The site on this bacterial BolA family transcriptional regulator poses a mixed chemical problem. A helical stretch offers a tyrosine, a leucine and small alanines, which invite nonpolar packing, while the neighboring surface carries histidines and a glutamine, which need hydrogen-bond partners. The binder, a nanobody, has to accommodate both.

Target sequence: MSLIDEYKNRIQSSLSPTFLEVVDGSASHRGHAGAQNAGPISHLGIRIKAEALQGLLPVAQHQKIYALFADELASGAIHALQIEVLSG

Starting nanobody: QVQLQESGGGLVQAGGSLRLSCAASGIDVSDYLVAWYRQTPGKQRERIAIIMLGDIPFYVDSVKGRFTISRDDAKNTMYLQMNSLIPEDTAVYYCNLLSDDFSNPPEFWGRGTQVTVSS

Folding the sequences together gives this model.
Amino acid sequence: MSLIDEYKNRIQSSLSPTFLEVVDGSASHRGHAGAQNAGPISHLGIRIKAEALQGLLPVAQHQKIYALFADELASGAIHALQIEVLSG
Amino acid sequence: QVQLQESGGGLVQAGGSLRLSCAASGIDVSDYLVAWYRQTPGKQRERIAIIMLGDIPFYVDSVKGRFTISRDDAKNTMYLQMNSLIPEDTAVYYCNLLSDDFSNPPEFWGRGTQVTVSS
Repeated sequence: MSLIDEYKNRIQSSLSPTFLEVVDGSASHRGHAGAQNAGPISHLGIRIKAEALQGLLPVAQHQKIYALFADELASGAIHALQIEVLSG
Repeated sequence: QVQLQESGGGLVQAGGSLRLSCAASGIDVSDYLVAWYRQTPGKQRERIAIIMLGDIPFYVDSVKGRFTISRDDAKNTMYLQMNSLIPEDTAVYYCNLLSDDFSNPPEFWGRGTQVTVSS
């Protein structure tokens, strides 16, 4: 099971999305100074649609997703995390 | 031109506190994620705290509960309050601004400030 699949499963288990796309953006950002200590996926992209996120303000939507990756964000294993929450 | 300037480092006894500041010029801190890193000799620089969009902070376990990251957008400055310091916290501390945009946005670093914790 790949790390991308593990991250997908983490999101699926927590938010039960009706749409989920998880992208490894690491290749396009290789060489950033802060990413030296990052894990195999230094730049993670998430596009998501979930009932659990409907009706929340954008900051609250982001907070729910960030919390799933709290350890990786804190340590920089995930250097940067980009989120797009789809409407509907 | 963008510059990040750290201050507040120094020598402190174990159990003590320090507050690091990082003042930005030539850039608006409010447009960026803010983070603190530290580096000990012979090791790579490591992130220890970050504020995500929406002012949501995250900390590594070794500093959680003792350190507090914050920012003051009106003063264009970010901070690291370090309490209950231990000798293992001895390191050069760097402030960092980064974007959550994948379009290869610039990252900015301070020059670092030394923190030394004596037992």

All structures and binding effects described here are computed, and none is measured. Residues are numbered sequentially along each chain, without an antibody numbering scheme. Every swap is in the binder, and each variant is compared with the parent sequence, the best design up to that point.

## Gly54 and Asp100

The first variant is Gly54Leu/Asp100Phe. Gly54 in CDR2 grazes target Val59, and Asp100 in CDR3 brushes target Leu81 and Gln82. This mutant should bind less avidly than the parent sequence. Leu54 packs on target Val59 and His62, but Phe100 only skims Gln82. Losing glycine's flexibility or leaving an aromatic ring exposed may outweigh the added packing.

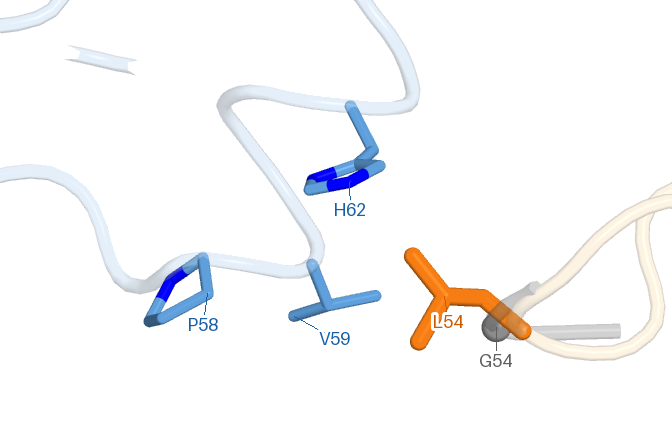
Gly54Leu beside target Pro58, Val59 and His62, with the old side chain gray, the new one orange and target residues blue. Dashes in these pictures mark polar contacts in a single prediction; the text follows the consensus of the predictions, so the two can differ.

## Asp28, Ser99 and Phe102

In Asp28Leu/Ser99Thr/Phe102Tyr, CDR1's Asp28 has no lasting contact and Ser99 grazes target Ala80. Phe102 lies against target His29, His43, Leu44, Ala80 and Gln82, its backbone hydrogen-bonding to His29 and Gln82. Our model suggests that these swaps enhance recognition, and all are carried forward. Tyr102 keeps the backbone bonds and packs on target His29, Gly45 and Gln82, while contacts at the other positions are unchanged. Nothing here clearly explains the gain.

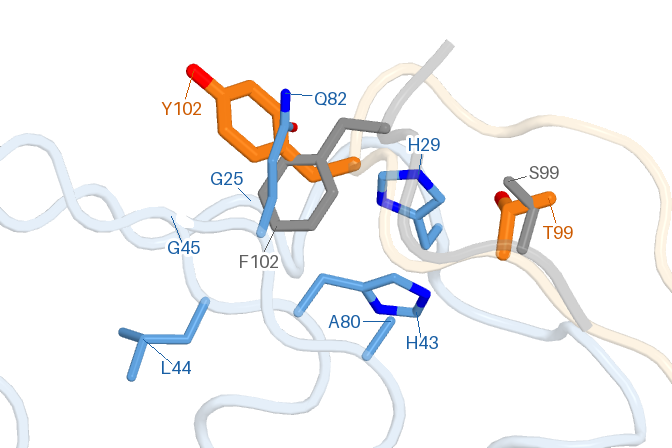
Phe102Tyr and Ser99Thr near target His29, Gly45, Ala80 and Gln82.

## Phe58 and Glu107

Phe58Leu/Glu107Gln alters both parts of the interface. Phe58 covers target Tyr66, Ala70, Leu73 and Ala74, and Glu107 hydrogen-bonds to and rests on target His79. This pair presumably makes the binder far inferior to the parent sequence. Leu58 no longer reaches Tyr66, and Gln107 keeps the bond without the packing. The missing charge may matter, since a carboxylate generally accepts a histidine's hydrogen bond more strongly than an amide does.

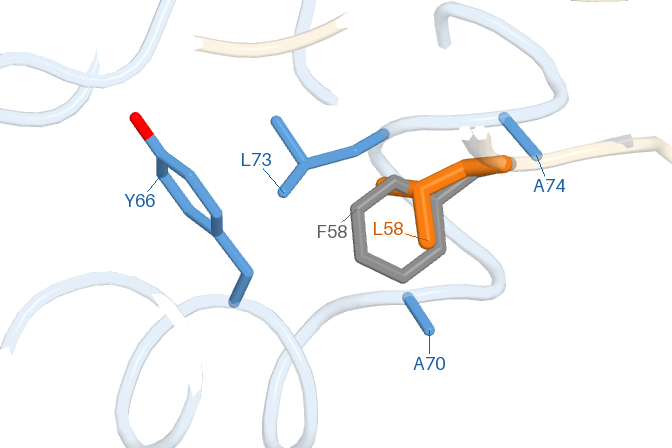
Phe58Leu beside target Tyr66, Ala70, Leu73 and Ala74.

## Asn104 and Glu107

Asn104Leu/Glu107Ser changes Asn104, which leans on target His29 and bonds to it through the backbone, along with the glutamate facing target His79. With both swaps present, the binder's hold is expected to loosen greatly. No reliable binding arrangement emerges. Serine may be too short to reach His79, and leucine removes a polar group beside His29.

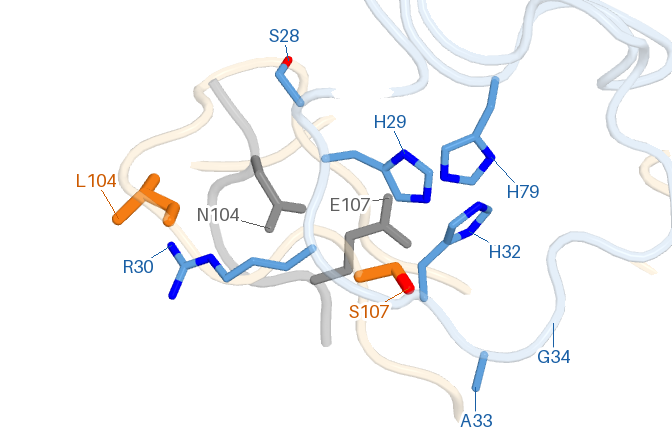
Glu107Ser and Asn104Leu near target His29, His32 and His79.

## Met52 and Tyr59

Met52Gly/Tyr59Arg falls in CDR2, where Met52 packs on target Tyr66 and Leu73 and Tyr59 grazes target Ala74. After these swaps, the binder is predicted to show a large loss in affinity, and its placement becomes uncertain. Glycine would leave a nonpolar gap against the helix, although the arginine may also contribute.

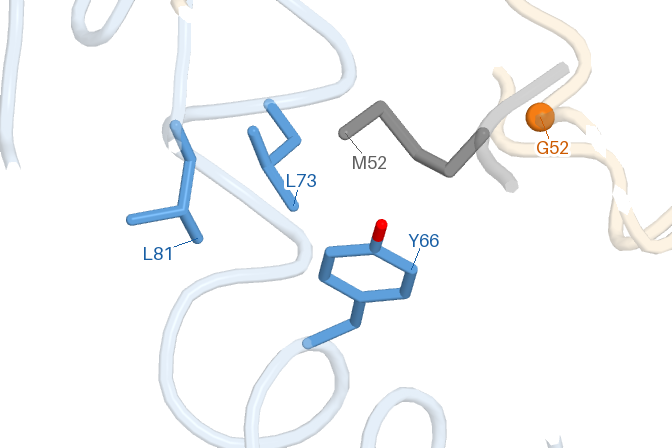
Met52Gly, laid onto the parent's pose, near target Tyr66, Leu73 and Leu81.

## Gly54, Asp100 and Tyr102

In Gly54Asn/Asp100Leu/Tyr102Arg, Gly54 skims target Val59, Asp100 rests on target Gln82, and Tyr102 sits against target His29, Gly45 and Gln82. The mutant should bind far less avidly than the parent sequence. It cannot be positioned with confidence. One plausible cause is that a charged arginine suits the histidine-lined seat of a neutral ring poorly.

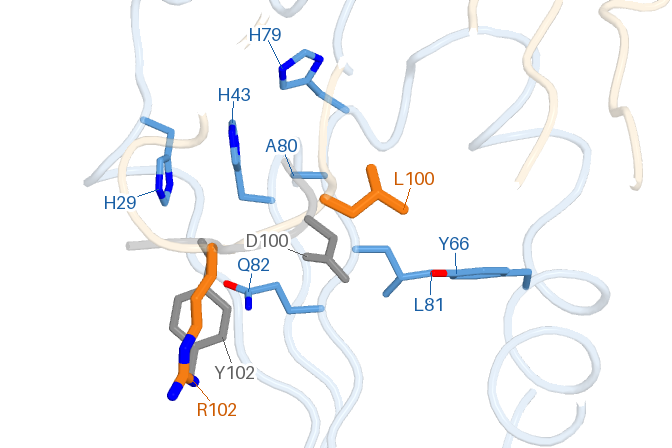
Tyr102Arg and Asp100Leu near target His29, His43, Leu81 and Gln82.

## Tyr59 and Leu98

Tyr59His/Leu98Phe replaces a light contact with target Ala74 and the leucine that packs on target His79. Our model suggests that the pair hinders recognition. Both new residues keep those contacts, and binder Tyr37 and Glu107 even gain hydrogen bonds to the backbone of target Gly34. The contacts leave the loss unexplained.

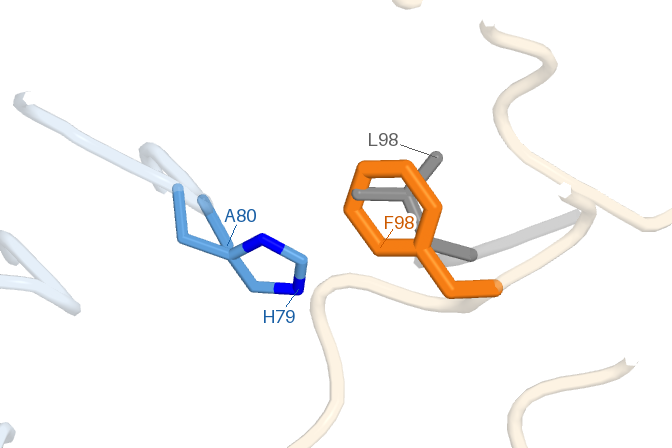
Leu98Phe beside target His79 and Ala80.

## Gly54, Ser103 and Glu107

Gly54Leu/Ser103Asp/Glu107Leu changes residues that brush target Val59 and His29, respectively, plus the partner of target His79. The combination presumably leaves the binder much inferior to the parent sequence, with no dependable pose. Leucine cannot form the glutamate's side-chain hydrogen bond, which may be part of the cost.

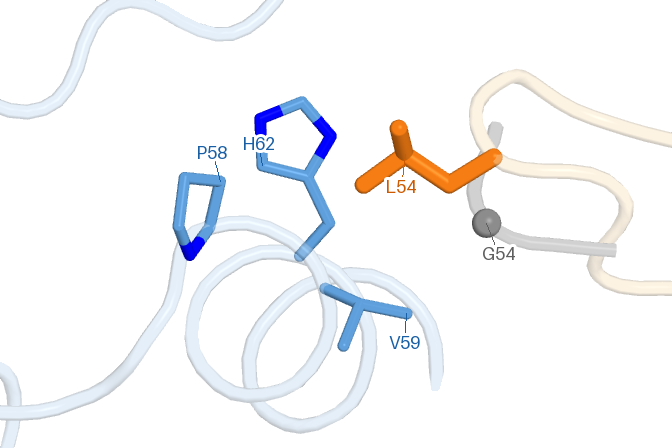
Gly54Leu near target Pro58, Val59 and His62.

## Leu53, Phe58 and Glu107

In Leu53Ala/Phe58Gln/Glu107Pro, Leu53 and Phe58 both contact target Tyr66, Phe58 also covers Ala70, Leu73 and Ala74, and Glu107 bonds to target His79. Provided these swaps are present, the predicted hold loosens sharply. The binding mode is unresolved. Alanine and glutamine likely offer too little nonpolar surface to the helix, while proline gives up the hydrogen bond.

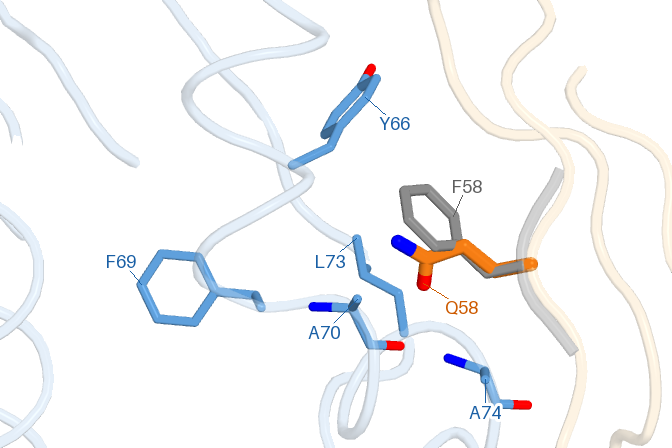
Phe58Gln, laid onto the parent's pose, near target Tyr66, Ala70, Leu73 and Ala74.

## Ile56 and Glu107

Ile56His/Glu107Tyr puts rings in place of Ile56, which packs on target Gln63 and Tyr66, and Glu107, beside target His79. Afterward, the binder is expected to show a steep drop in affinity. No trustworthy complex results. Histidine may be too polar for isoleucine's place, and tyrosine too bulky for glutamate's.

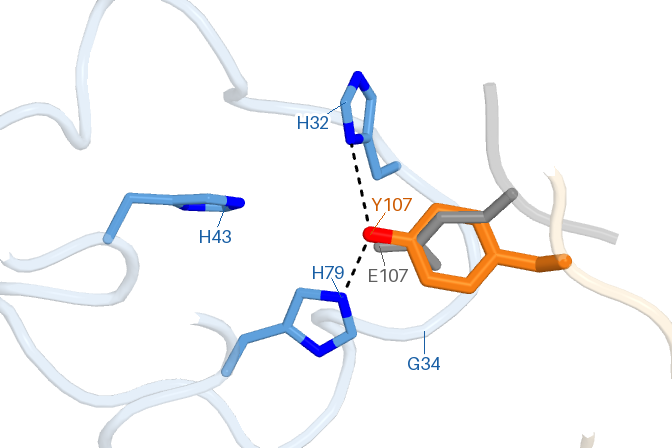
Glu107Tyr near target His32, Gly34, His43 and His79.

## Leu53 and Tyr102

Leu53Arg/Tyr102Phe changes the leucine on target Tyr66 and the tyrosine on target His29, Gly45 and Gln82. This mutant should bind more avidly, and it becomes the parent sequence. Arg53 still packs on Tyr66 and adds a backbone hydrogen bond to it. Phe102 loses the backbone bond to Gln82 but also reaches target Gly25, His43 and Leu44. Either the new bond or the broader ring packing could account for the gain.

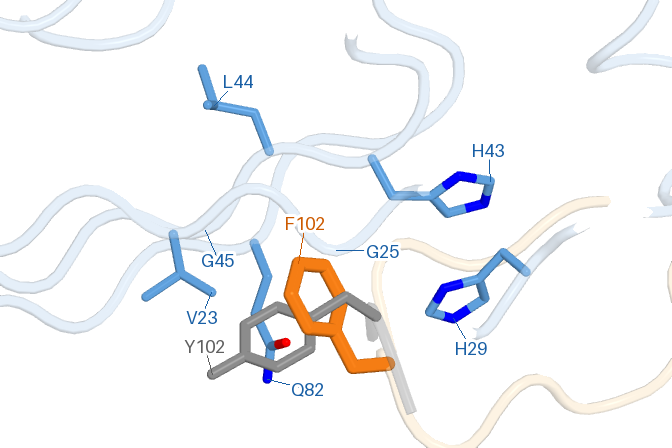
Tyr102Phe among target Gly25, His29, His43, Leu44, Gly45 and Gln82.

## Arg53, Thr99 and Phe102

In Arg53Ile/Thr99Ile/Phe102Leu, Arg53 engages target Tyr66, Thr99 grazes target Ala80, and Phe102 spreads between target His29 and the strands. Our model suggests that these swaps severely hinder recognition. Ile53 packs without the backbone bond, and Ile99 still only skims Ala80. Leu102 has backbone bonds to target His29 and Gln82 but stops packing on Gly25, His29 and Gly45. These losses probably act together.

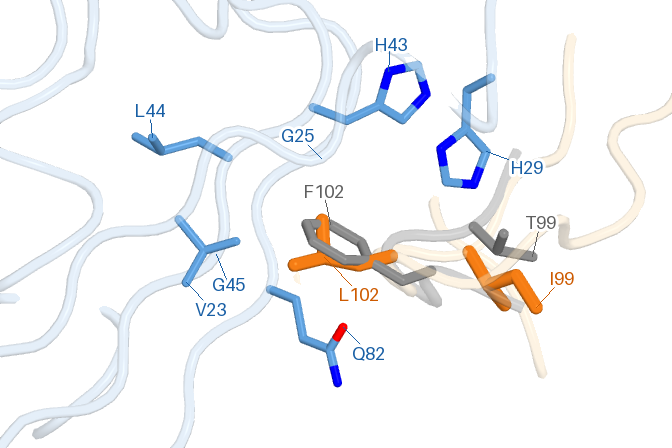
Phe102Leu and Thr99Ile near target His29, His43, Leu44 and Gln82.

## Tyr59 and Glu107

Tyr59Gly/Glu107Asp shortens Tyr59, at the edge of target Ala74, and Glu107, which now bonds to and packs on target His32 and His79. The pair presumably makes the binder inferior to the parent sequence. Asp107 retains only the His79 bond, suggesting that reach matters as well as charge. Glycine may also destabilize the binder locally.

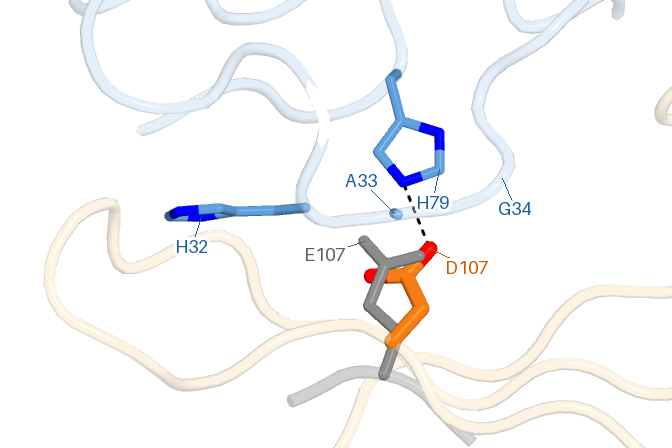
Glu107Asp beside target His32, Ala33, Gly34 and His79.

## Arg53 and Phe102

Arg53Thr/Phe102Ile puts branched side chains in place of the arginine on target Tyr66 and the ring beside target His29. With these present, the predicted grip holds about steady, and the parent sequence is kept. Thr53 bonds to Tyr66 through backbone and side chain and packs on target His62. Ile102 leaves His29 but stays on target His43, Leu44, Gly45 and Gln82, and binder Asp100 gains a backbone bond to Gln82. The new bonds plausibly offset the lost ring.

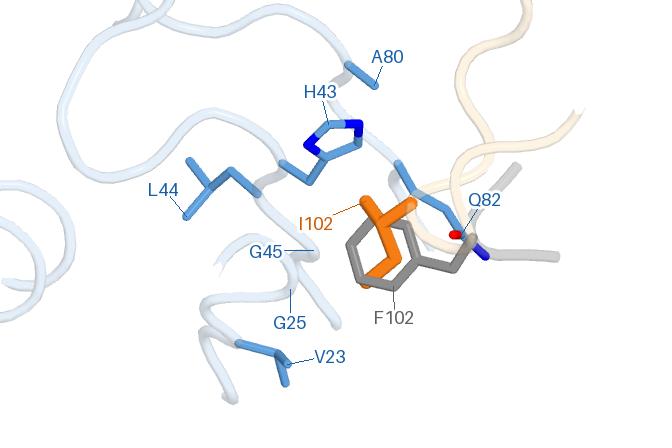
Phe102Ile near target His43, Leu44, Gly45 and Gln82.

## Asp100 and Phe102

In Asp100Lys/Phe102Trp, Asp100 lightly contacts target Tyr66, Ala80, Leu81 and Gln82, next to Phe102's seat by target His29 and His43. After these swaps, the binder is predicted to lose much of its affinity. Trp102 keeps the ring's contacts and adds a bond to Gln82, but Lys100 finds no stable partner. Binder Arg47, Phe58 and Asn104 each lose packing, so the charge reversal or larger ring may shift the whole fit.

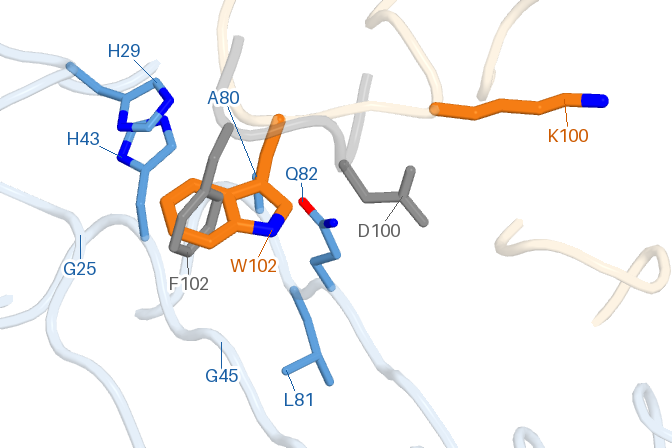
Asp100Lys and Phe102Trp near target His29, His43, Leu81 and Gln82.

## Ile50 and Phe58

Ile50Val/Phe58Trp changes Ile50, which brushes target Leu73 and Ala74, and Phe58, which lies on those residues, Tyr66 and Ala70. The mutant should bind much less avidly than the parent sequence. Its orientation is uncertain, perhaps because tryptophan is too large to lie flush with the helix.

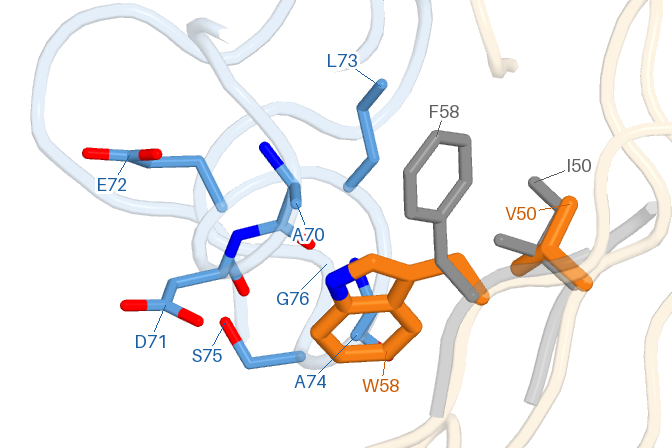
Ile50Val and Phe58Trp, laid onto the parent's pose, near target Ala70, Leu73 and Ala74.

## Asp101 and Pro105

In Asp101Glu/Pro105Asn, Asp101 grazes target His29 and Gln82, and Pro105 grazes target His32. Our model suggests that the pair greatly hinders recognition, leaving no convincing pose. Such faint contacts hardly explain this, but both residues may help shape CDR3.

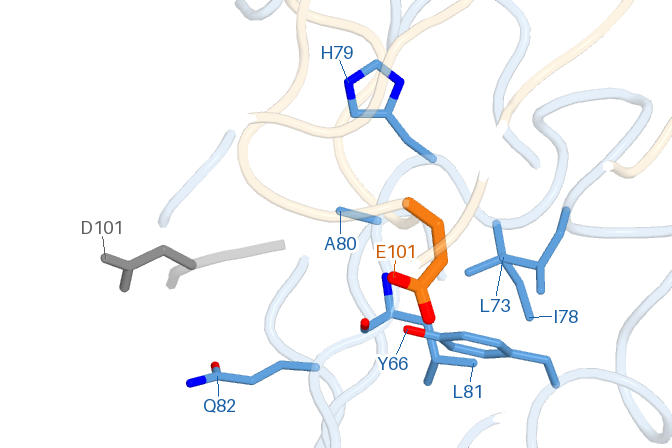
Asp101Glu, laid onto the parent's pose, near target His79, Ala80, Leu81 and Gln82.

## Phe58 and Pro106

Phe58Leu/Pro106Glu changes the ring on target Tyr66, Ala70, Leu73 and Ala74, and a proline with no lasting contact. The pair presumably makes the binder superior, and it becomes the parent sequence. Leu58 gives up Tyr66, and Glu106 stays clear of the target. Binder Tyr37 gains a bond to target His79, Arg53 reaches target His62, and Phe102 trades target Gly25 and Gly45 for Ala80. The benefit may come from this resettling. Leucine's success here also casts suspicion on Glu107Gln in the earlier pairing.

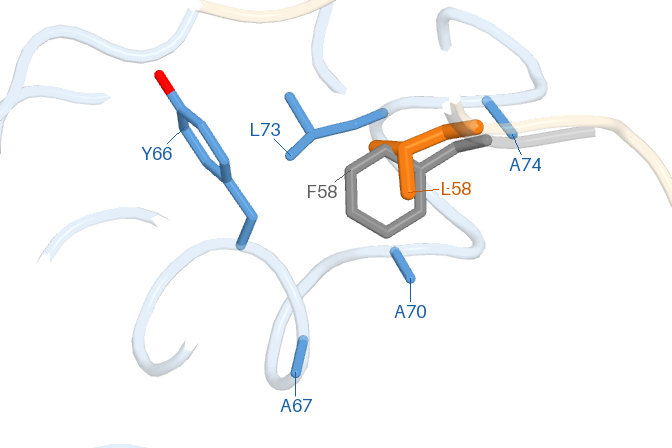
Phe58Leu beside target Tyr66, Ala70, Leu73 and Ala74.

## Gly54 and Tyr59

Gly54Pro/Tyr59Lys changes residues that skim target Val59 and Ala74, respectively. Provided both swaps are present, the hold is expected to loosen greatly. Pro54 packs on Val59 and Lys59 still grazes Ala74, but binder Arg53 loses target His62. Proline's restricted backbone may distort CDR2.

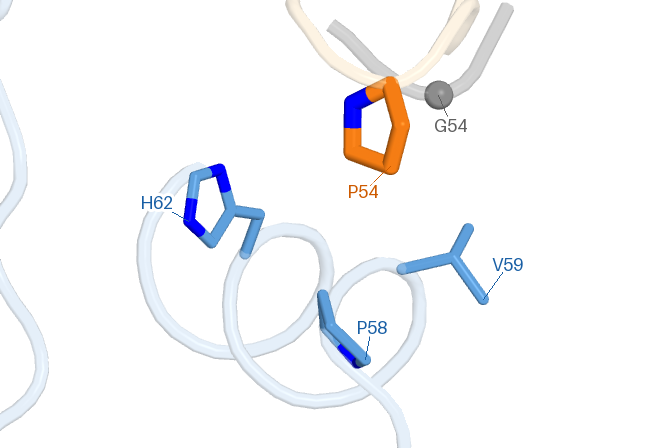
Gly54Pro near target Pro58, Val59 and His62.

## The resulting design

The best design carries Asp28Leu/Leu53Arg/Phe58Leu/Ser99Thr/Pro106Glu, with Phe102 restored. It is predicted to bind far better than the starting nanobody, through a confidently modelled interface.

Final sequence: QVQLQESGGGLVQAGGSLRLSCAASGILVSDYLVAWYRQTPGKQRERIAIIMRGDIPLYVDSVKGRFTISRDDAKNTMYLQMNSLIPEDTAVYYCNLLTDDFSNPEEFWGRGTQVTVSS

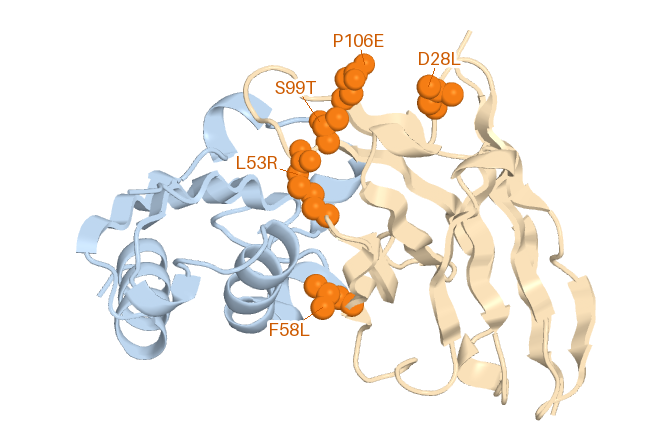
The final complex, with the target pale blue, the binder pale orange and side chains that differ from the start as orange spheres.

## What the target wants

The predictions favor moderately sized nonpolar side chains at binder positions 52, 56 and 58, covering the target helix around Tyr66, Leu73 and Ala74. Position 53 appears to accept arginine or threonine. At 102 they favor phenylalanine against target His29, His43, Leu44 and Gln82, though tyrosine and isoleucine are workable in some combinations. At 107 they favor glutamate, long enough to bridge target His32 and His79. Binder Tyr37, Arg47 and Leu98 also gather around target His79, while framework Gln44, Arg45, Val60 and Trp109 extend the interface.

The predictions argue against removing Met52's side chain, putting tryptophan or glutamine at 58, or putting arginine, leucine or tryptophan at 102. Every variant replacing Gly54, Tyr59, Asp100 or Glu107 is predicted to bind worse, so even light contacts deserve care. Since all swaps come in combinations, these preferences remain inferences.